# Designing a nanobody against a CAP domain

The target is a CAP domain-containing protein from Actinomycetes.

Target sequence: MAELVNHARAEAGCPALRIDERLANAAQRHSADMAERNYFSHTSPDGASFVDRARAAGYPRPGGENIAKGQRSAEQVMESWMQSSGHRANILNCRFTALGMGLDTRGWVWTQVFGR

Starting nanobody, numbered sequentially: QVQLVESGGGSVQAGGSLRLSCAASGRTSSLLSMAWFRQAPGKERENVAVIDLEDGDTYYAESVKGRFTISRDNAKNTVYLQMNSLKPEDTAVYYCAATDRVFPGPPPADDFDYWGQGTQVTVSS

Here is the predicted structure of the unmutated complex.
Amino acid sequence: MAELVNHARAEAGCPALRIDERLANAAQRHSADMAERNYFSHTSPDGASFVDRARAAGYPRPGGENIAKGQRSAEQVMESWMQSSGHRANILNCRFTALGMGLDTRGWVWTQVFGR
Amino acid sequence: QVQLVESGGGSVQAGGSLRLSCAASGRTSSLLSMAWFRQAPGKERENVAVIDLEDGDTYYAESVKGRFTISRDNAKNTVYLQMNSLKPEDTAVYYCAATDRVFPGPPPADDFDYWGQGTQVTVSS
């Protein structure tokens, strides 16, 4: 996944993203929670945003989140996100420096969190 | 869980100035961006300016560059829009908006979660 994202960013003239374990932890927990509690939203049932989740994982400056459900490969998810203007805007946001990814295969729920 | 209240709207002559304020209250700690949008009669709502609440970085619609300034007072959870050199085409309802996202430039309205009630700005020739 990170290689696909950084390829698209290089074509757009943006710096490559680093994988951050704190963002990855926040992303994975959100994917698991969406699967476990059967919802699909940037906002957790408790009212937490991705900002709250990333900060709870120790990352101080989160900046964006993409989610997807149902795709069975990184290539499928990336293609879907790049065809959506809102999702593409996060991937191609040159202000971001860090990336975390999460996936839960109980519902094929993907989470991508970006940091500054 | 976030409430936004605009103030400062009104009527002015072309060439005049106005300053809009937007006070945020409630669960504001996760907000990363605040913005001003406007909607003129018969037109779609458009972004006027956006500010990153942490970095202070700003972006403006081309139609207002050099005339409008967005600023913030984080201690008061308030953003401002200083509007100078006003033109009749600036006549619109101005809306404050907020979200937990960061943008590389002027964003669409759909990307904002919280909205104020709007304040009317009328610029007469």

Every structure and binding outcome here is predicted by computer rather than measured.

## Round 1

Problem: The binder with E54D and D55Y in CDR2 beats the starting design. Agree or disagree?

Solution: Disagree; it is predicted to bind far worse, so the starting design stays. Binder E54 and D55 share salt bridges to target R55, R61, R95 and R116, whereas the variant has no reliable pose. Shortening one acid and removing the other probably suits these arginines poorly, though neither substitution is tested alone.

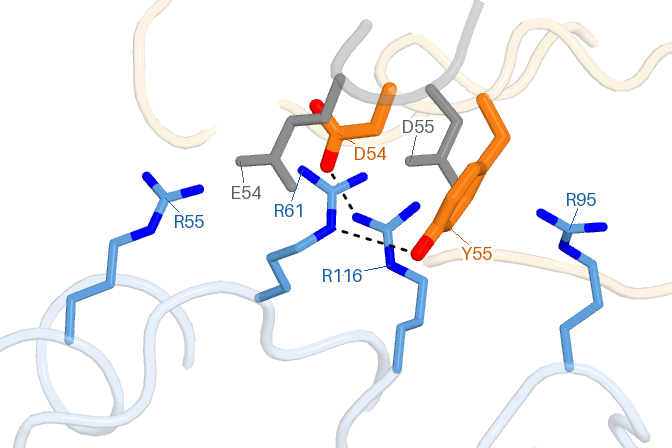
E54D and D55Y with target R55, R61, R95 and R116, showing old side chains in gray, new ones in orange and target residues in blue. These views use one predicted model apiece and draw its polar contacts as dashes; the text counts only contacts that most of the models share.

## Round 2

Problem: Does R101N in CDR3 reduce the binder's affinity?

Solution: Yes, predicted affinity falls sharply, and R101 stays. Binder R101 hydrogen-bonds to target N90; with asparagine, the complex cannot be modelled confidently. The shorter side chain may be unable to reach that helix.

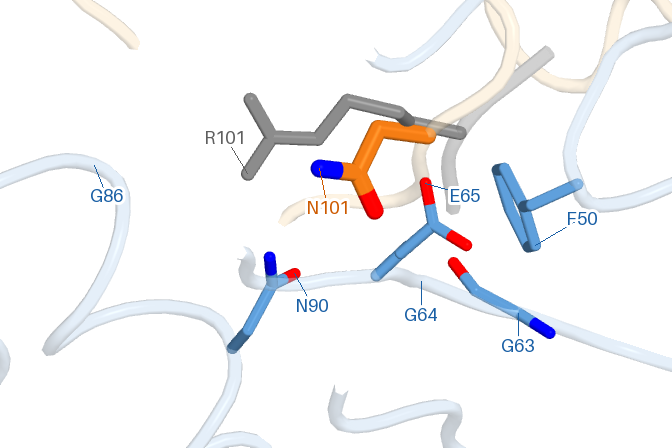
R101N with target F50, G63, G64, E65, G86 and N90.

## Round 3

Problem: What does D100G in CDR3 do to affinity?

Solution: It lowers predicted affinity greatly and is dropped. Binder D100 rests against target F50, while the glycine variant finds no convincing placement. Losing the side chain may both remove that packing and loosen the loop.

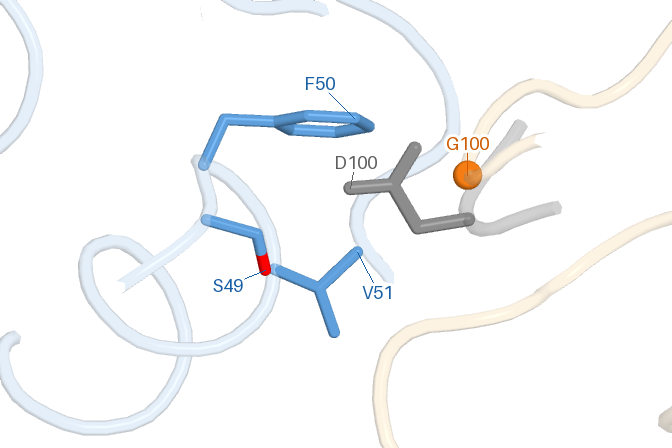
D100G with target S49, F50 and V51.

## Round 4

Problem: Would D110E in CDR3 be a step backward?

Solution: No, it is a predicted step forward and joins the running best. Neither the aspartate nor the longer glutamate holds a steady contact with the target, so contacts do not explain the gain.

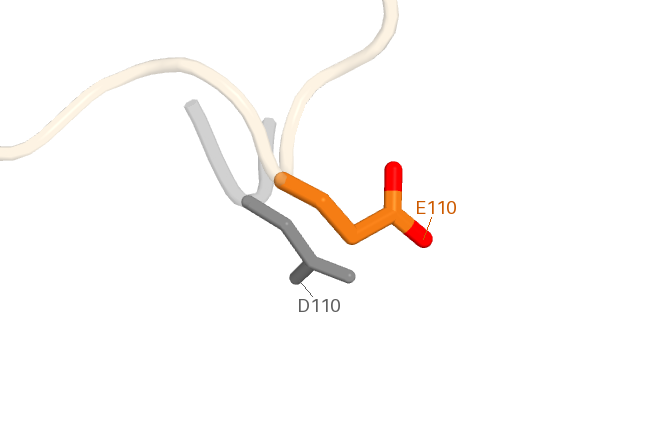
D110E, with no target residue close enough to draw.

## Round 5

Problem: In which direction does L32F in CDR1 shift affinity?

Solution: Steeply downward in the prediction, so leucine stays. Binder L32 sits against target V51 and G63, but with phenylalanine the binding mode becomes uncertain. The rigid ring is probably too bulky for this space.

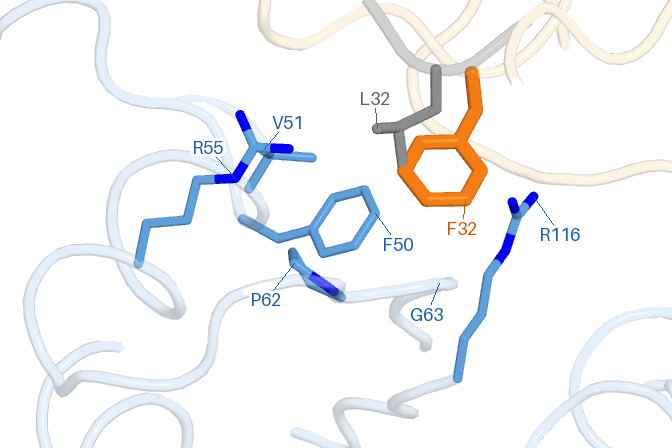
L32F with target F50, V51, R55, P62, G63 and R116.

## Round 6

Problem: Would P104N in CDR3 make the binder better?

Solution: Probably, yes; modelled binding improves, and the substitution is kept. Binder P104 touches target N93, while N104 touches both N93 and R95. A polar, less constrained residue may fit this polar target loop better.

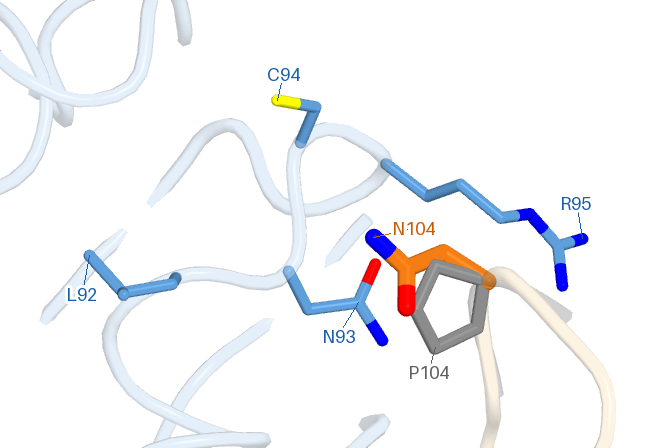
P104N with target L92, N93, C94 and R95.

## Round 7

Problem: The D100K variant is a better binder than the running best. Agree or disagree?

Solution: Disagree; it is expected to bind far worse and is discarded. Binder D100 lies against target F50, whereas lysine meets S49 instead. Together with the glycine result, this suggests that aspartate's size or charge helps seat CDR3.

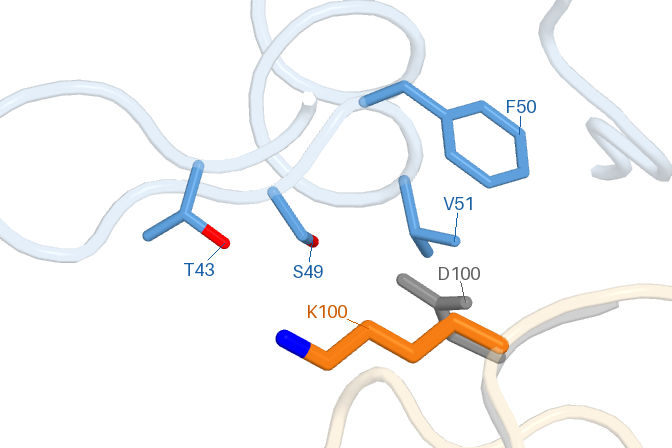
D100K with target T43, S49, F50 and V51.

## Round 8

Problem: Does pairing D57T in CDR2 with F103V in CDR3 reduce affinity?

Solution: Yes, it reduces predicted affinity, and neither is kept. Binder T57 still touches target R95 but loses the salt bridge, while V103 preserves the backbone hydrogen bond to R95. Elsewhere, binder V102 gains contact with R95, and binder R101 loses its bond to target N90. The lost polar interactions may be responsible, but the substitutions' effects cannot be separated.

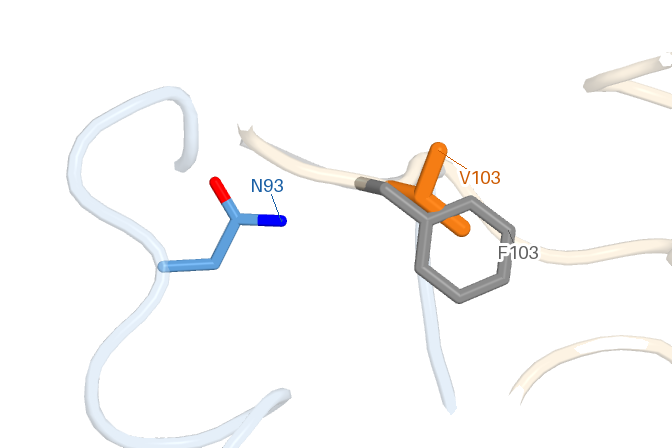
F103V with target N93.

## Round 9

Problem: What does S30L in CDR1 do to affinity?

Solution: Nothing meaningful; computed affinity holds steady, and serine stays. Both residues lie against target V51, so extra hydrophobic bulk appears to add little here.

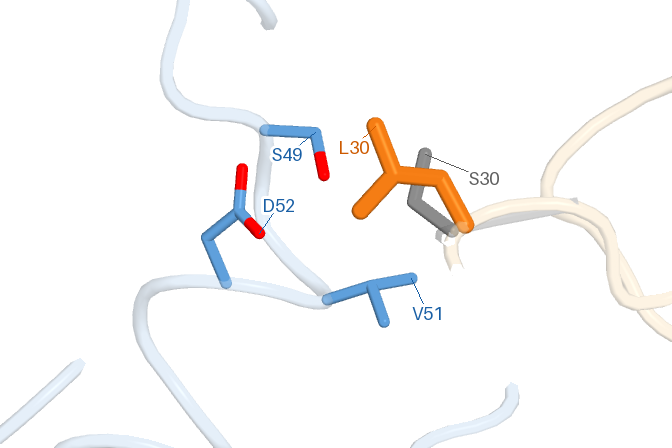
S30L with target S49, V51 and D52.

## Round 10

Problem: Would D52W in the binder's CDR2 be a step backward?

Solution: Yes, predicted binding worsens greatly, and it is rejected. Binder D52 forms salt bridges with target R95 and R116; the tryptophan variant has no dependable pose. Lost charge, added bulk or both could explain this.

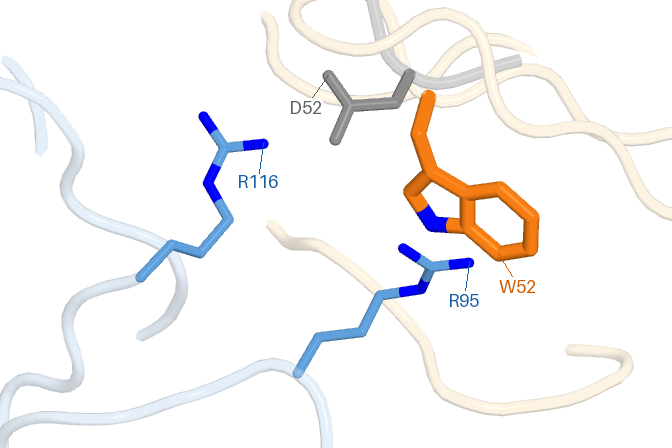
Binder D52W with target R95 and R116.

## Round 11

Problem: Which way does the binder substitution D52H move affinity?

Solution: Far downward in the prediction, so aspartate remains. Histidine touches target R95, but the salt bridges to R95 and R116 disappear. A new hydrogen bond from binder Y59 to R95 apparently cannot compensate. Both replacements point to a need for a small, negative side chain.

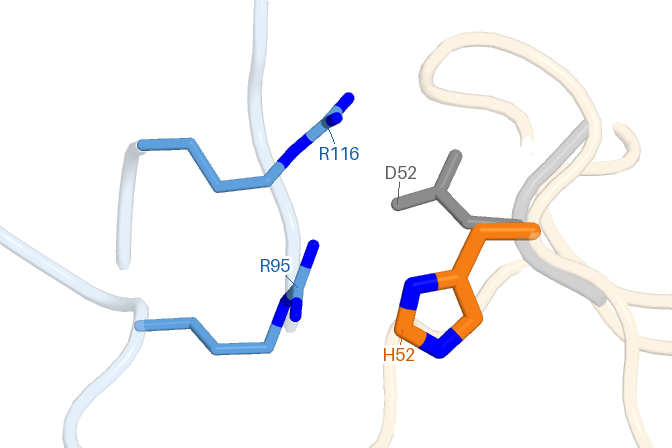
Binder D52H with target R95 and R116.

## Round 12

Problem: Would E54Q together with F103T make the binder better?

Solution: Probably not; modelled binding looks far worse, and both are dropped. Binder E54 forms salt bridges with target R55 and R116, whereas neutral Q54 only grazes those residues and R61. Binder T103 keeps the backbone bond to target R95, against which binder V102 gains packing and D57 loses it. The missing charge is a plausible cause, though F103T may contribute.

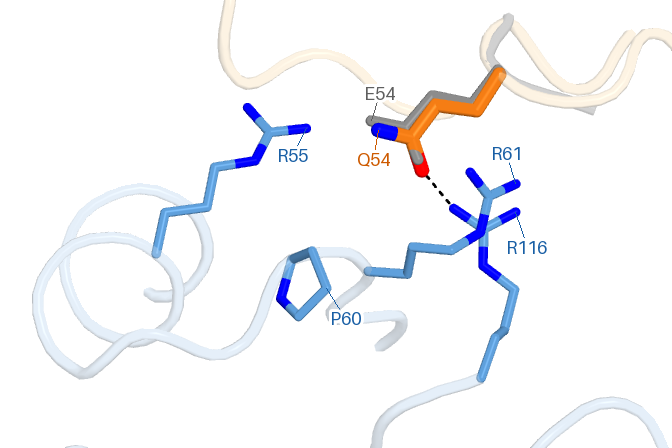
E54Q with target R55, P60, R61 and R116.

## Round 13

Problem: R27N in CDR1 gives a better binder than the running best. Agree or disagree?

Solution: Disagree; predicted binding is about equal, and arginine stays. Binder R27 hydrogen-bonds to the backbone of target G47, while asparagine makes no lasting contact. That bond therefore seems dispensable.

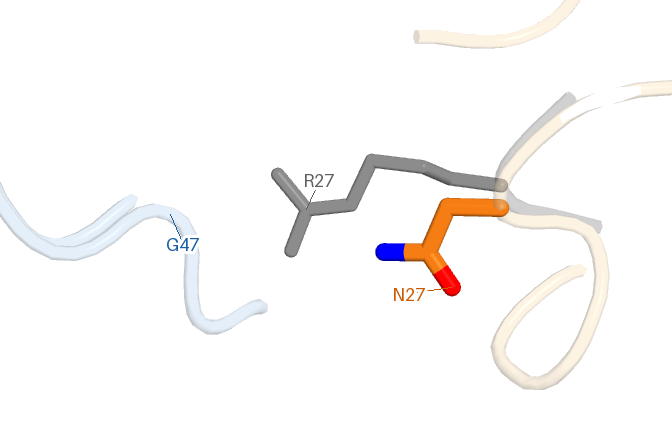
R27N with target G47.

## Round 14

Problem: Does S29N in CDR1 reduce affinity?

Solution: No, it leaves predicted affinity about where it is, and the running best is unchanged. Serine and asparagine both hydrogen-bond to target R55 through their backbone, which may explain why the swap matters little.

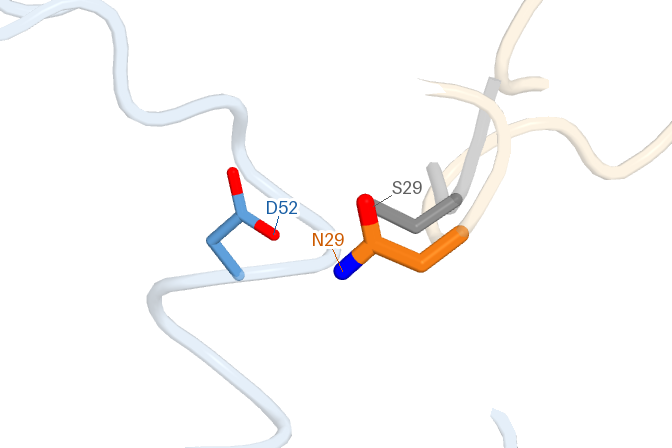
S29N with target D52.

## Round 15

Problem: What does R101K do to affinity?

Solution: It lowers computed affinity sharply and is discarded. Binder R101 hydrogen-bonds to target N90 and the G86 backbone, while lysine merely brushes G63. Binder D55 also loses its salt bridge to target R116, and binder N104 its contact with target N93. Since asparagine also fares badly, the site probably needs arginine's reach and branched hydrogen-bonding group, beyond positive charge alone.

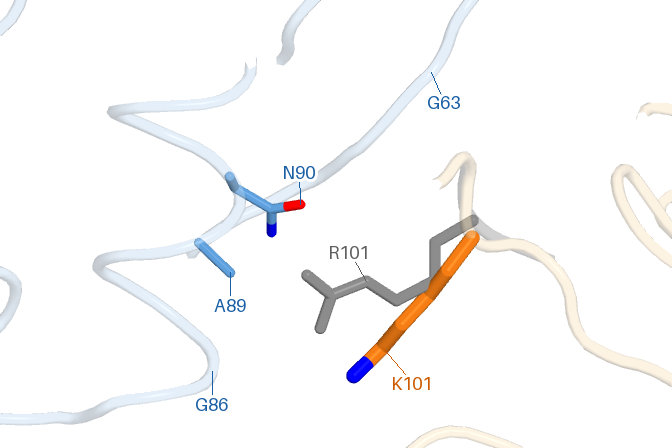
R101K with target G63, G86, A89 and N90.

## Round 16

Problem: Would S29R in CDR1 with P106L in CDR3 be a step backward?

Solution: No, the pair is a predicted step forward, and both are kept. Binder R29 retains the backbone bond to target R55, position 106 has no stable target contact before or after, and binder N104 stops touching target N93. These contacts do not account for the gain, and neither substitution can be credited alone.

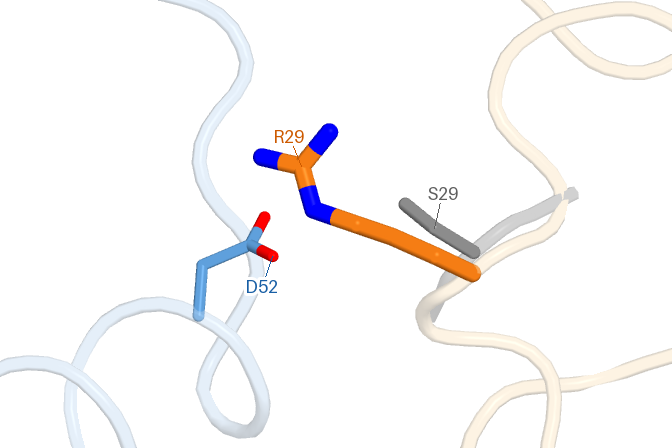
S29R with target D52.

## Round 17

Problem: In which direction does D113E in CDR3 shift affinity?

Solution: Neither; predicted affinity is essentially unchanged, so aspartate stays. Neither acid engages the target steadily, which fits a neutral result.

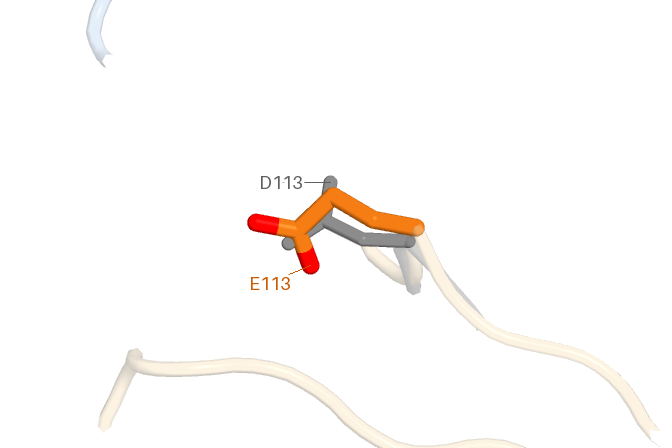
D113E, with no target residue near enough to show.

## The overall best design

The best design carries S29R, P104N, P106L and D110E. It is predicted to bind far better than the start, with a confidently modelled interface.

Final sequence: QVQLVESGGGSVQAGGSLRLSCAASGRTRSLLSMAWFRQAPGKERENVAVIDLEDGDTYYAESVKGRFTISRDNAKNTVYLQMNSLKPEDTAVYYCAATDRVFNGLPPAEDFDYWGQGTQVTVSS

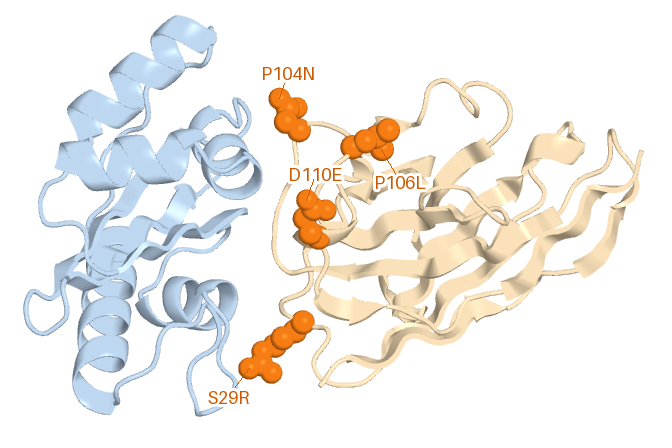
The final complex, with the target in pale blue, the binder in pale orange and side chains that differ from the start as orange spheres.

## What this target wants from a binder

The predictions favor an acidic CDR2, with binder D52, E54, D55 and D57 facing the cluster of target R55, R61, R95 and R116. The evidence is cleanest for binder D52, since the other acids change only in paired substitutions.

In CDR3, they favor aspartate at 100 against target F50 and arginine at 101 reaching target G86 and N90. Binder V102 and F103 supply backbone hydrogen bonds to target G63, N93 and R95, and asparagine is preferred to proline at 104, beside R95. In CDR1, leucine at 32 suits the surface at target V51, while positions 27, 29 and 30 tolerate the replacements tried. Binder E110 and the R29 and L106 pair are favored for reasons the contacts leave open.

The predictions argue against removing CDR2's negative charges, placing aromatic rings at binder positions 32 or 52, and replacing D100 or R101, even when lysine preserves the arginine's charge.